# Reshaping a minibinder against an Enterobacter tail assembly chaperone

The target was a tail assembly chaperone from Enterobacter.

Target sequence: MINYKWSPSHLSFFPVALLSSYEEAGWDLNDLIDVSDGIYVQYTSTPPEGKQLGSVDSMPAWVDKPLPPNSEIRKAALTSLSKIYQDDIFNLNMAWVAAGVNDGVNEISKKDVILAQINNRKTQYASDRAAIIAQYPD

Starting binder: QPEEIIEYLLILLIYNIDDEEDFLERYDSIFDEFVEILEELPEEQKSEFLKFFIYFVEKAYEFYKEKFEDQ

Predicted complex (target, then binder):
Amino acid sequence: MINYKWSPSHLSFFPVALLSSYEEAGWDLNDLIDVSDGIYVQYTSTPPEGKQLGSVDSMPAWVDKPLPPNSEIRKAALTSLSKIYQDDIFNLNMAWVAAGVNDGVNEISKKDVILAQINNRKTQYASDRAAIIAQYPD
Amino acid sequence: QPEEIIEYLLILLIYNIDDEEDFLERYDSIFDEFVEILEELPEEQKSEFLKFFIYFVEKAYEFYKEKFEDQ
Repeated sequence: MINYKWSPSHLSFFPVALLSSYEEAGWDLNDLIDVSDGIYVQYTSTPPEGKQLGSVDSMPAWVDKPLPPNSEIRKAALTSLSKIYQDDIFNLNMAWVAAGVNDGVNEISKKDVILAQINNRKTQYASDRAAIIAQYPD
Repeated sequence: QPEEIIEYLLILLIYNIDDEEDFLERYDSIFDEFVEILEELPEEQKSEFLKFFIYFVEKAYEFYKEKFEDQ
């Protein structure tokens, strides 16, 4: 005995006992197919992580959830990158100044080391930014 | 006038700024200019110049936090 039928177009199961009520309410149920109670139980259970209910070959199936648009992913990644960069560059700039103020003539070599670190950080930021844009294009 | 130059650079940095990445680009450009100026200064003037630069860096960081990391 079939207790439920599957509609690929509605991505839903319909109780056989209530089909006439759905049809009187105006539902288009021309695509119903018979499914076992095991299929019904399987696909009315909690979806596996990262999956949602879909239809493959007119049967219920777990399909991948849609990903956010690339523009949303890119924006979030770039915002996070910029926050980390600003904190890093502020700390390096202050270290550069401290080396220049506190140690006089001998600070030239220490200040030059910190300036190289600043320039390396800027290069890394430009590289990380380009990588994010390339990974998540429009 | 050192104080006046720093205040002018702060205005240039923040004027009509809406974009975090544009802010960072302007900031980095100004910092590079400071490094060039420092290298040309007589040694006895470098310490005082660096104190004005501290003021610039601190004010730029305060603005960034207020404008772009609100809350």

All structures and effects described here are a model's predictions, plausible but untested by experiment.

## Around target Trp96 and Val97

The first trial combined three binder swaps: p.Leu38Tyr, p.Lys46Arg and p.Glu69Val. Leu38 had rested on target Trp96, Lys46 had no stable partner, and Glu69 lay near the like charge of target Asp87. The predicted grip neither tightened nor loosened, so the start remained the working design. Tyr38 also reached target Lys111 and Val69 grazed Lys83, but binder Leu50 lost target Val101.

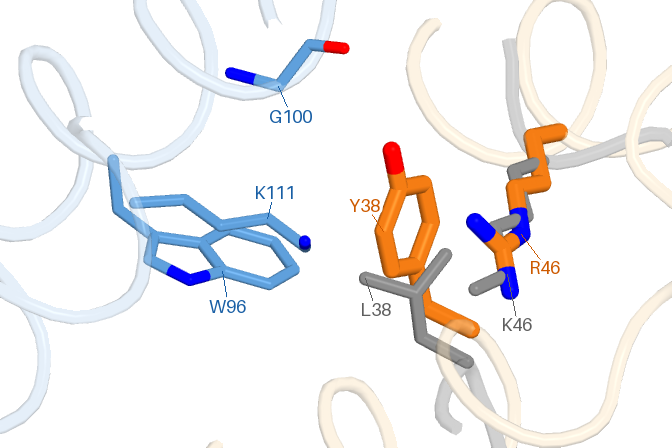
The p.Leu38Tyr and p.Lys46Arg swaps with target Trp96, Gly100 and Lys111; old side chains are gray, new ones orange and target residues blue. Throughout, dashed lines are the polar contacts of just the one model drawn; some don't hold up in repeat predictions, and the text doesn't count them.

Next, p.Leu50Thr shortened a helix 3 side chain lying on target Trp96, Gly100 and Val101. Following this swap, the binder was expected to bind about as tightly, and Leu50 stayed. The threonine only brushed target Val97 and Val101; small gains elsewhere may have compensated.

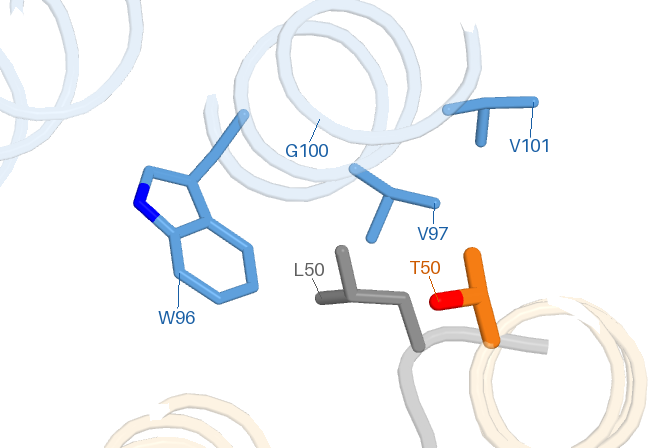
The p.Leu50Thr swap with target Trp96, Val97, Gly100 and Val101.

The p.Phe53Tyr swap added a hydroxyl to a ring touching target Trp96 and Val97. It was predicted to be neutral and was not kept. Tyr53 held only Val97, and its hydroxyl found no target partner.

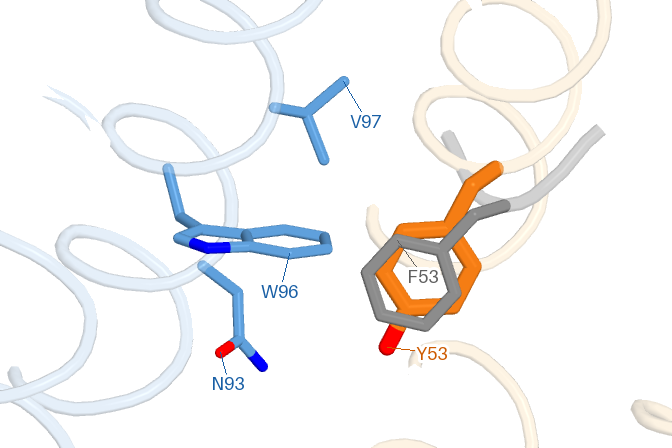
The p.Phe53Tyr swap with target Asn93, Trp96 and Val97.

## Across the target's helical face

In helix 2, p.Glu21Ile replaced a glutamate salt-bridged to target Arg129. Computed affinity held, and Glu21 remained. The isoleucine leaned on target Leu78 instead, perhaps trading an exposed ion pair for nonpolar contact of similar worth.

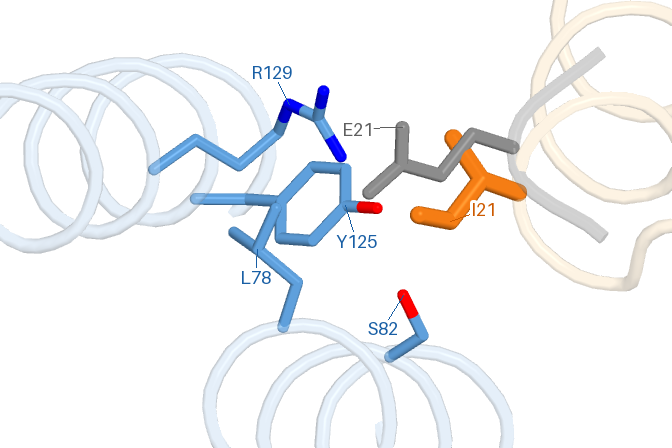
The p.Glu21Ile swap with target Leu78, Ser82, Tyr125 and Arg129.

Binder Tyr64, which lay against target Gln86, lost its hydroxyl in p.Tyr64Phe. The predicted effect on binding was positive, and this became the working design. Phe64 touched both target Gln86 and Lys83. A plain ring probably sat more easily against their aliphatic stems, with no hydroxyl to strip of water.

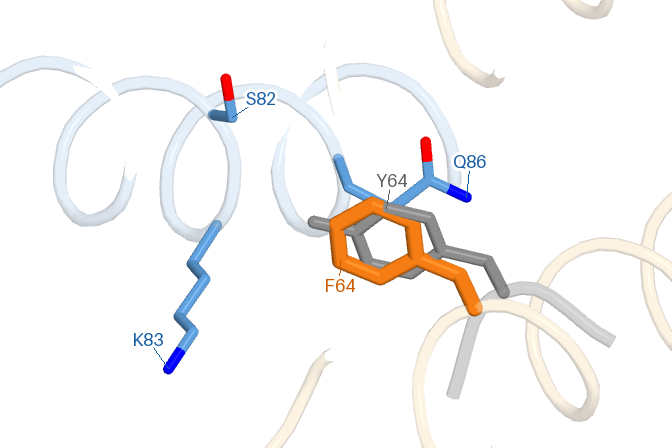
The p.Tyr64Phe swap with target Ser82, Lys83 and Gln86.

Then p.Ile54Phe enlarged a residue resting on target Val97. The modelled grip was essentially unchanged, and Ile54 stayed. The ring also reached target Met94, apparently adding little.

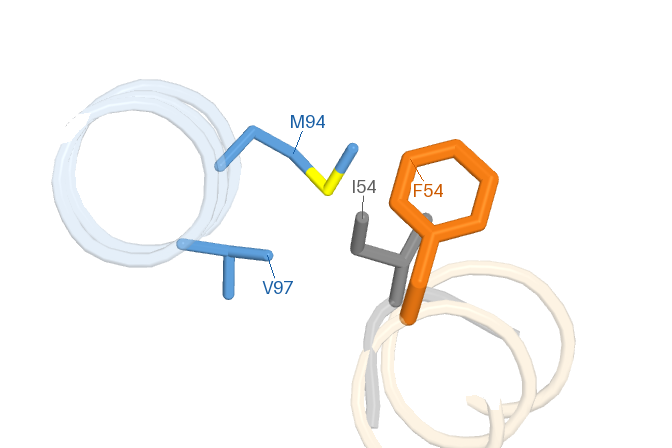
The p.Ile54Phe swap with target Met94 and Val97.

The next trial paired p.Glu20Ala with p.Phe31His. Glu20 had touched target Ser82, while Phe31 sat among target Asn93, Trp96 and Ile118. The variant was predicted to bind far less tightly and was dropped. It could not be placed reliably on the target. A smaller, polar ring in that largely hydrophobic site was the likelier cause, though neither swap was tested alone.

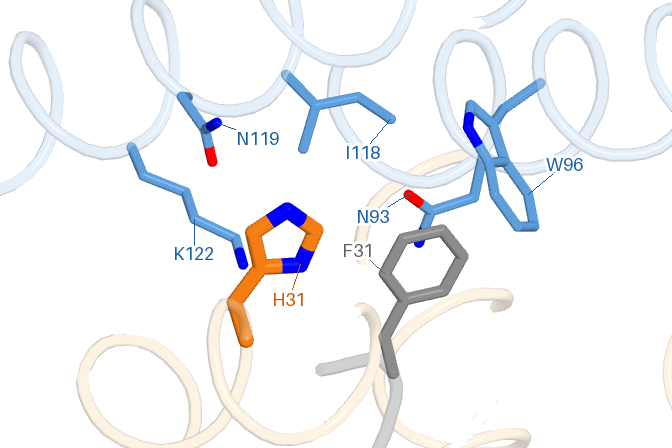
The p.Phe31His swap, overlaid on the earlier design's pose, with target Asn93, Trp96, Ile118, Asn119 and Lys122.

## The polar contacts at target Arg129, Asp87 and Tyr85

Binder Glu21, paired with target Arg129, and Tyr61, which hydrogen-bonded to target Asp87 and touched Gln86 and Phe90, changed together in p.Glu21Gln and p.Tyr61Arg. The pair was predicted to benefit binding, and both entered the working design. Gln21 hydrogen-bonded to Arg129. Arg61 formed a salt bridge with Asp87, hydrogen-bonded to target Asn91 and still lay on Phe90. Arginine's long stem and charged tip plausibly suited an acid beside an aromatic ring, but the credit could not be divided.

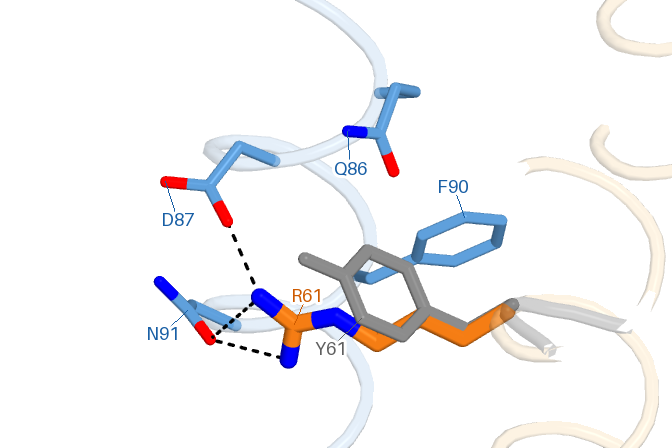
The p.Tyr61Arg swap with target Gln86, Asp87, Phe90 and Asn91.

Next came p.Gln21Met and p.Asp28Thr. Gln21 had bonded to target Arg129, and Asp28 to target Tyr85 while touching Lys122. Predicted affinity fell sharply, and neither was kept. Met21 lay on target Leu78 and Arg129, Thr28 scarcely reached its partners, and both hydrogen bonds vanished. Since position 21 had tolerated isoleucine, losing the aspartate probably mattered more.

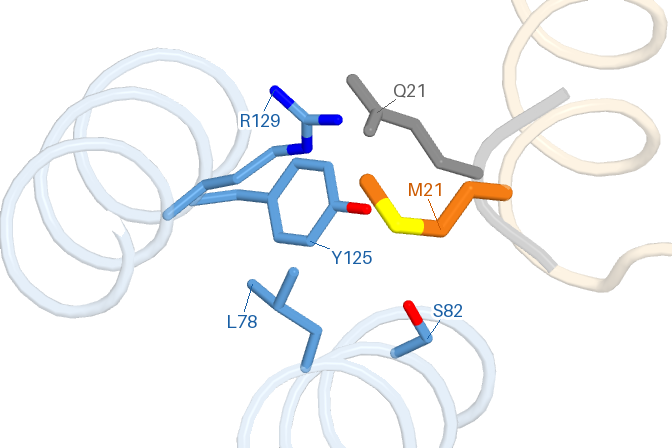
The p.Gln21Met swap with target Leu78, Ser82, Tyr125 and Arg129.

The p.Glu20His and p.Arg61Phe swaps altered the contact with target Ser82 and the polar links to target Asp87 and Asn91. Their computed effect was strongly negative, and the working design stood. His20 only skimmed the surface. Phe61 touched target Gln86 and Phe90 but offered Asp87 nothing, a likely cost because both tyrosine and arginine had engaged that acid.

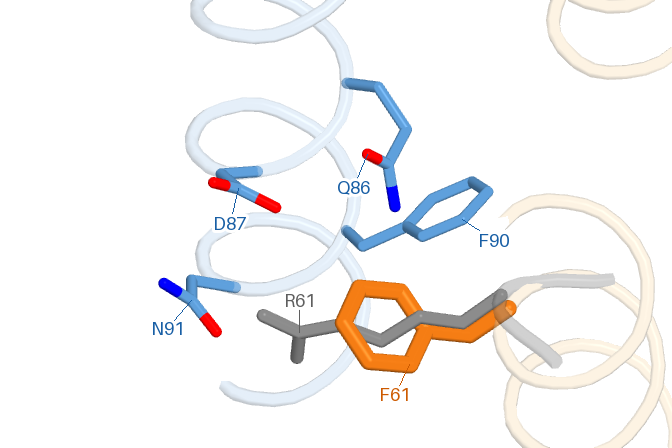
The p.Arg61Phe swap with target Gln86, Asp87, Phe90 and Asn91.

Three helix 2 swaps followed: p.Gln21Phe, p.Tyr27Lys and p.Asp28Leu. The old residues had hydrogen-bonded to target Arg129, Asn93 and Tyr85, respectively, with Tyr27 also touching Phe90. The predicted grip loosened greatly, and all were discarded. No dependable binding arrangement emerged, perhaps because so much polar anchoring went at once.

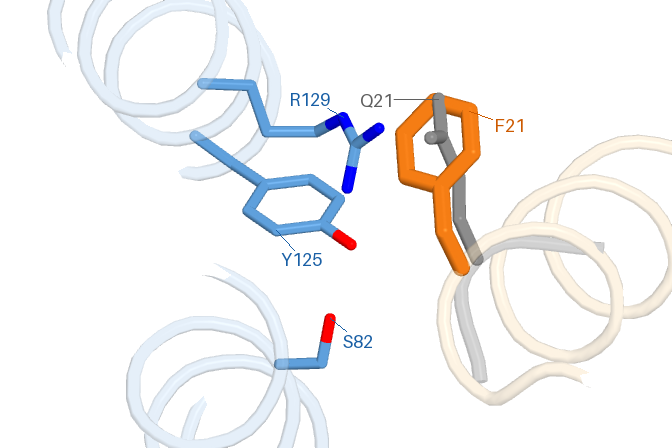
The p.Gln21Phe swap, overlaid on the earlier design's pose, with target Ser82, Tyr125 and Arg129.

The single swap p.Glu20Pro changed the residue beside target Ser82. The binder was now expected to bind more tightly, and this became the working design. Pro20 kept the same partner, and contacts elsewhere shifted only modestly, leaving the gain unexplained. Proline often suits a helix's first turn, so it may have steadied the start of helix 2.

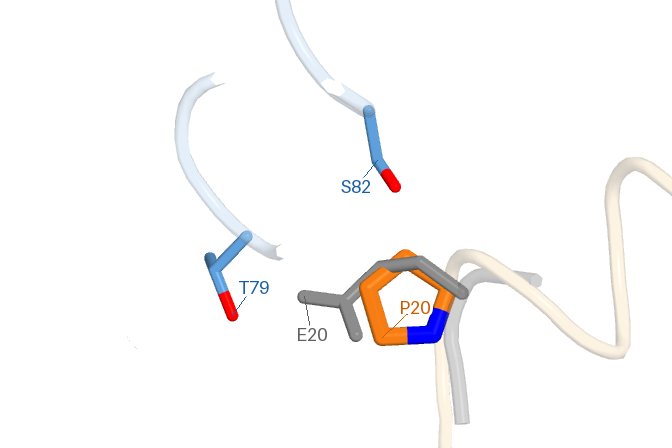
The p.Glu20Pro swap with target Thr79 and Ser82.

Another trial joined p.Asp28Leu, p.Val35Tyr and p.Arg61Ser. Asp28 had engaged target Tyr85 and Lys122, Val35 target Trp96, and Arg61 target Asp87, Phe90 and Asn91. The set was predicted to be highly detrimental and was rejected. The model gave no trustworthy complex. Both helices had surrendered polar anchors, and tyrosine may have crowded Trp96.

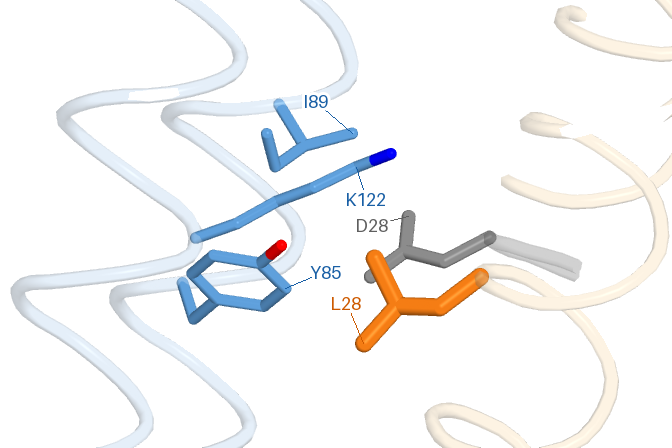
The p.Asp28Leu swap with target Tyr85, Ile89 and Lys122.

## The nonpolar contacts and their rim

The p.Leu24Ile, p.Leu38Tyr and p.Val57Leu swaps came together. Leu24 had touched target Ser82, Tyr85 and Gln86; Leu38, target Trp96; and Val57, by now, only target Met94. Computed affinity increased, and all three joined the working design. Ile24 exchanged Gln86 for target Tyr125, and Leu57 spanned target Phe90, Asn93 and Met94. Tyr38 kept Trp96 and hydrogen-bonded to target Glu107 and Lys111. Fuller packing and those bonds probably helped, although Tyr38 had brought no net gain in the first trial's combination.

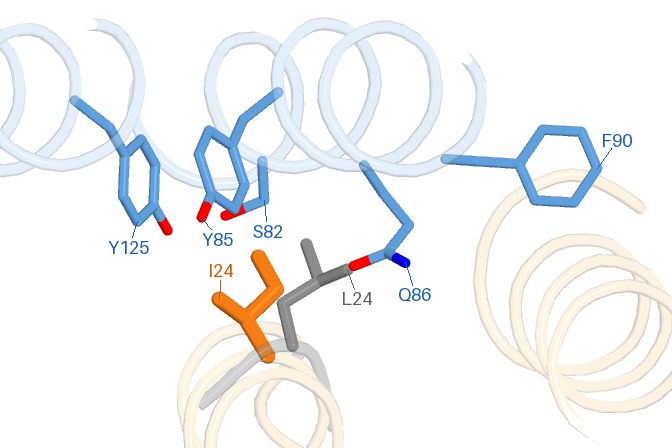
The p.Leu24Ile swap with target Ser82, Tyr85, Gln86, Phe90 and Tyr125.

Binder Ser47, which had no lasting target contact, was replaced in p.Ser47Leu. The predicted effect was neutral, and the serine stayed. Leu47 reached target Val101, a contact probably too peripheral to matter.

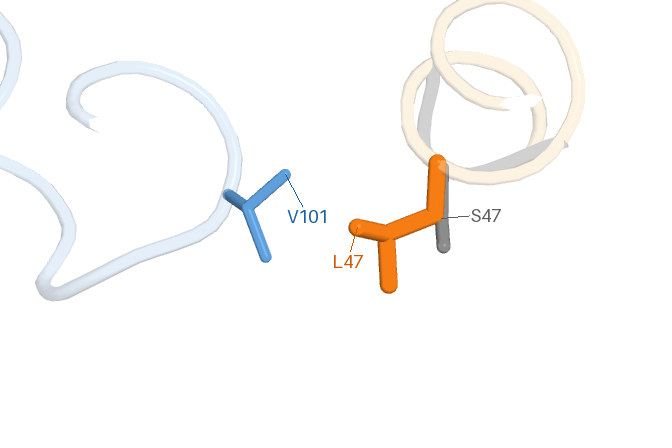
The p.Ser47Leu swap with target Val101.

Then came p.Phe23Lys, p.Leu50Tyr and p.Glu69Asp. Phe23 had lain on target Gln86, Leu50 on target Val97, Gly100 and Val101, and Glu69 on target Lys83. The modelled grip loosened markedly, and none was retained. Tyr50 kept the same partners, but Lys23 lost steady contact and Asp69 hardly reached. Binder Pro20, Tyr27 and Phe64 also shed contacts, suggesting poorer seating around target Ser82 and Gln86.

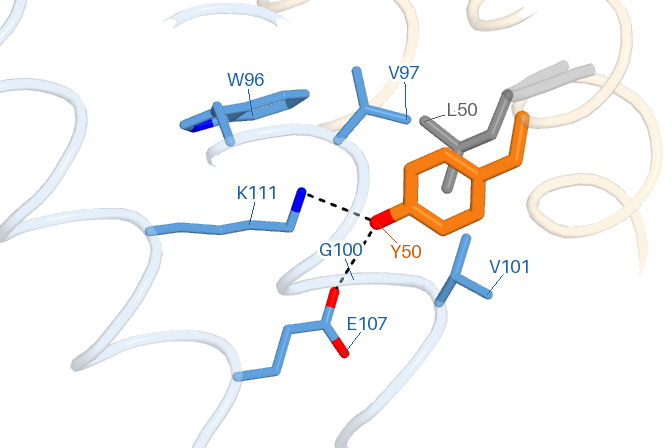
The p.Leu50Tyr swap with target Trp96, Val97, Gly100, Val101, Glu107 and Lys111.

A further trial combined p.Pro20Val, p.Tyr27Trp and p.Tyr38Asp. Pro20 had touched target Ser82; Tyr27, target Gln86, Ile89 and Asn93; and Tyr38, target Trp96, Glu107 and Lys111. Binding was predicted to be much weaker, and the working design stood. The variant's placement was uncertain. Tryptophan may have been too bulky, and aspartate would have put an acid near Glu107, but no single cause was isolated.

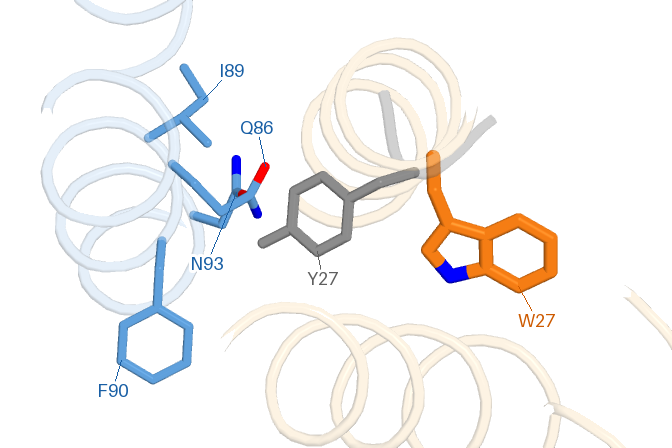
The p.Tyr27Trp swap, overlaid on the earlier design's pose, with target Gln86, Ile89, Phe90 and Asn93.

The p.Ile54Lys swap put a charge on a residue touching target Met94 and Val97. It was predicted to be neutral and was not adopted. Lys54 kept only Met94. With phenylalanine also tolerated, this position seemed permissive, perhaps because it was partly exposed.

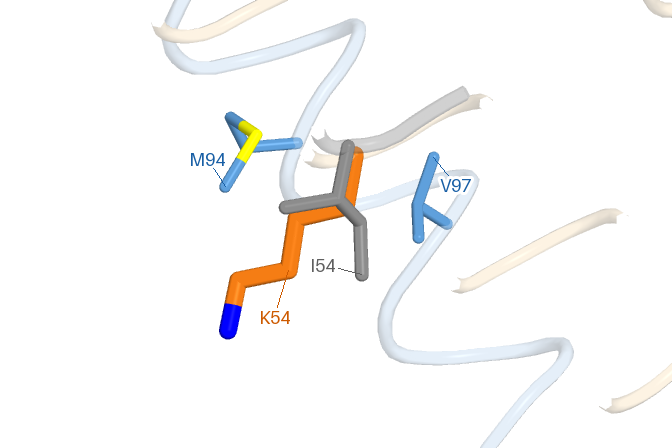
The p.Ile54Lys swap with target Met94 and Val97.

## The whole interface

The best design carried p.Glu20Pro, p.Glu21Gln, p.Leu24Ile, p.Leu38Tyr, p.Val57Leu, p.Tyr61Arg and p.Tyr64Phe. It was predicted to bind far better than the start, through a confidently modelled interface.

Final binder: QPEEIIEYLLILLIYNIDDPQDFIERYDSIFDEFVEIYEELPEEQKSEFLKFFIYFLEKAREFFKEKFEDQ

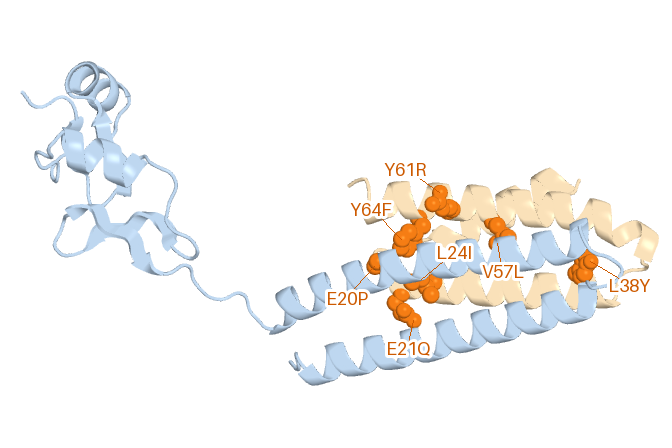
The final complex, with the target pale blue, the binder pale orange and side chains differing from the start shown as orange spheres.

The predictions favored two binder helices laying nonpolar side chains along the target's helical face: Ile24 by target Tyr85, Phe31 and Val35 by Trp96, and Leu57 by Phe90 and Met94. Polar anchors flanked them, with binder Tyr27 bonding to target Asn93, Asp28 to Tyr85, Asp32 to Lys122, Tyr38 to Glu107 and Lys111, and Arg61 to Asp87. Only binder Pro20 and Phe64 showed predicted gains in isolation, favoring proline beside target Ser82 and a plain aromatic ring against Lys83 and Gln86.

Binder positions 21, 47, 50, 53 and 54 each tolerated a single swap, and extra hydrophobic contact at 47 or 54 bought nothing. The predictions argued against replacing binder Asp28 or Tyr27, leaving target Asp87 without a partner, or putting polar residues at binder positions 23 and 31, though each of these warnings came from combined swaps.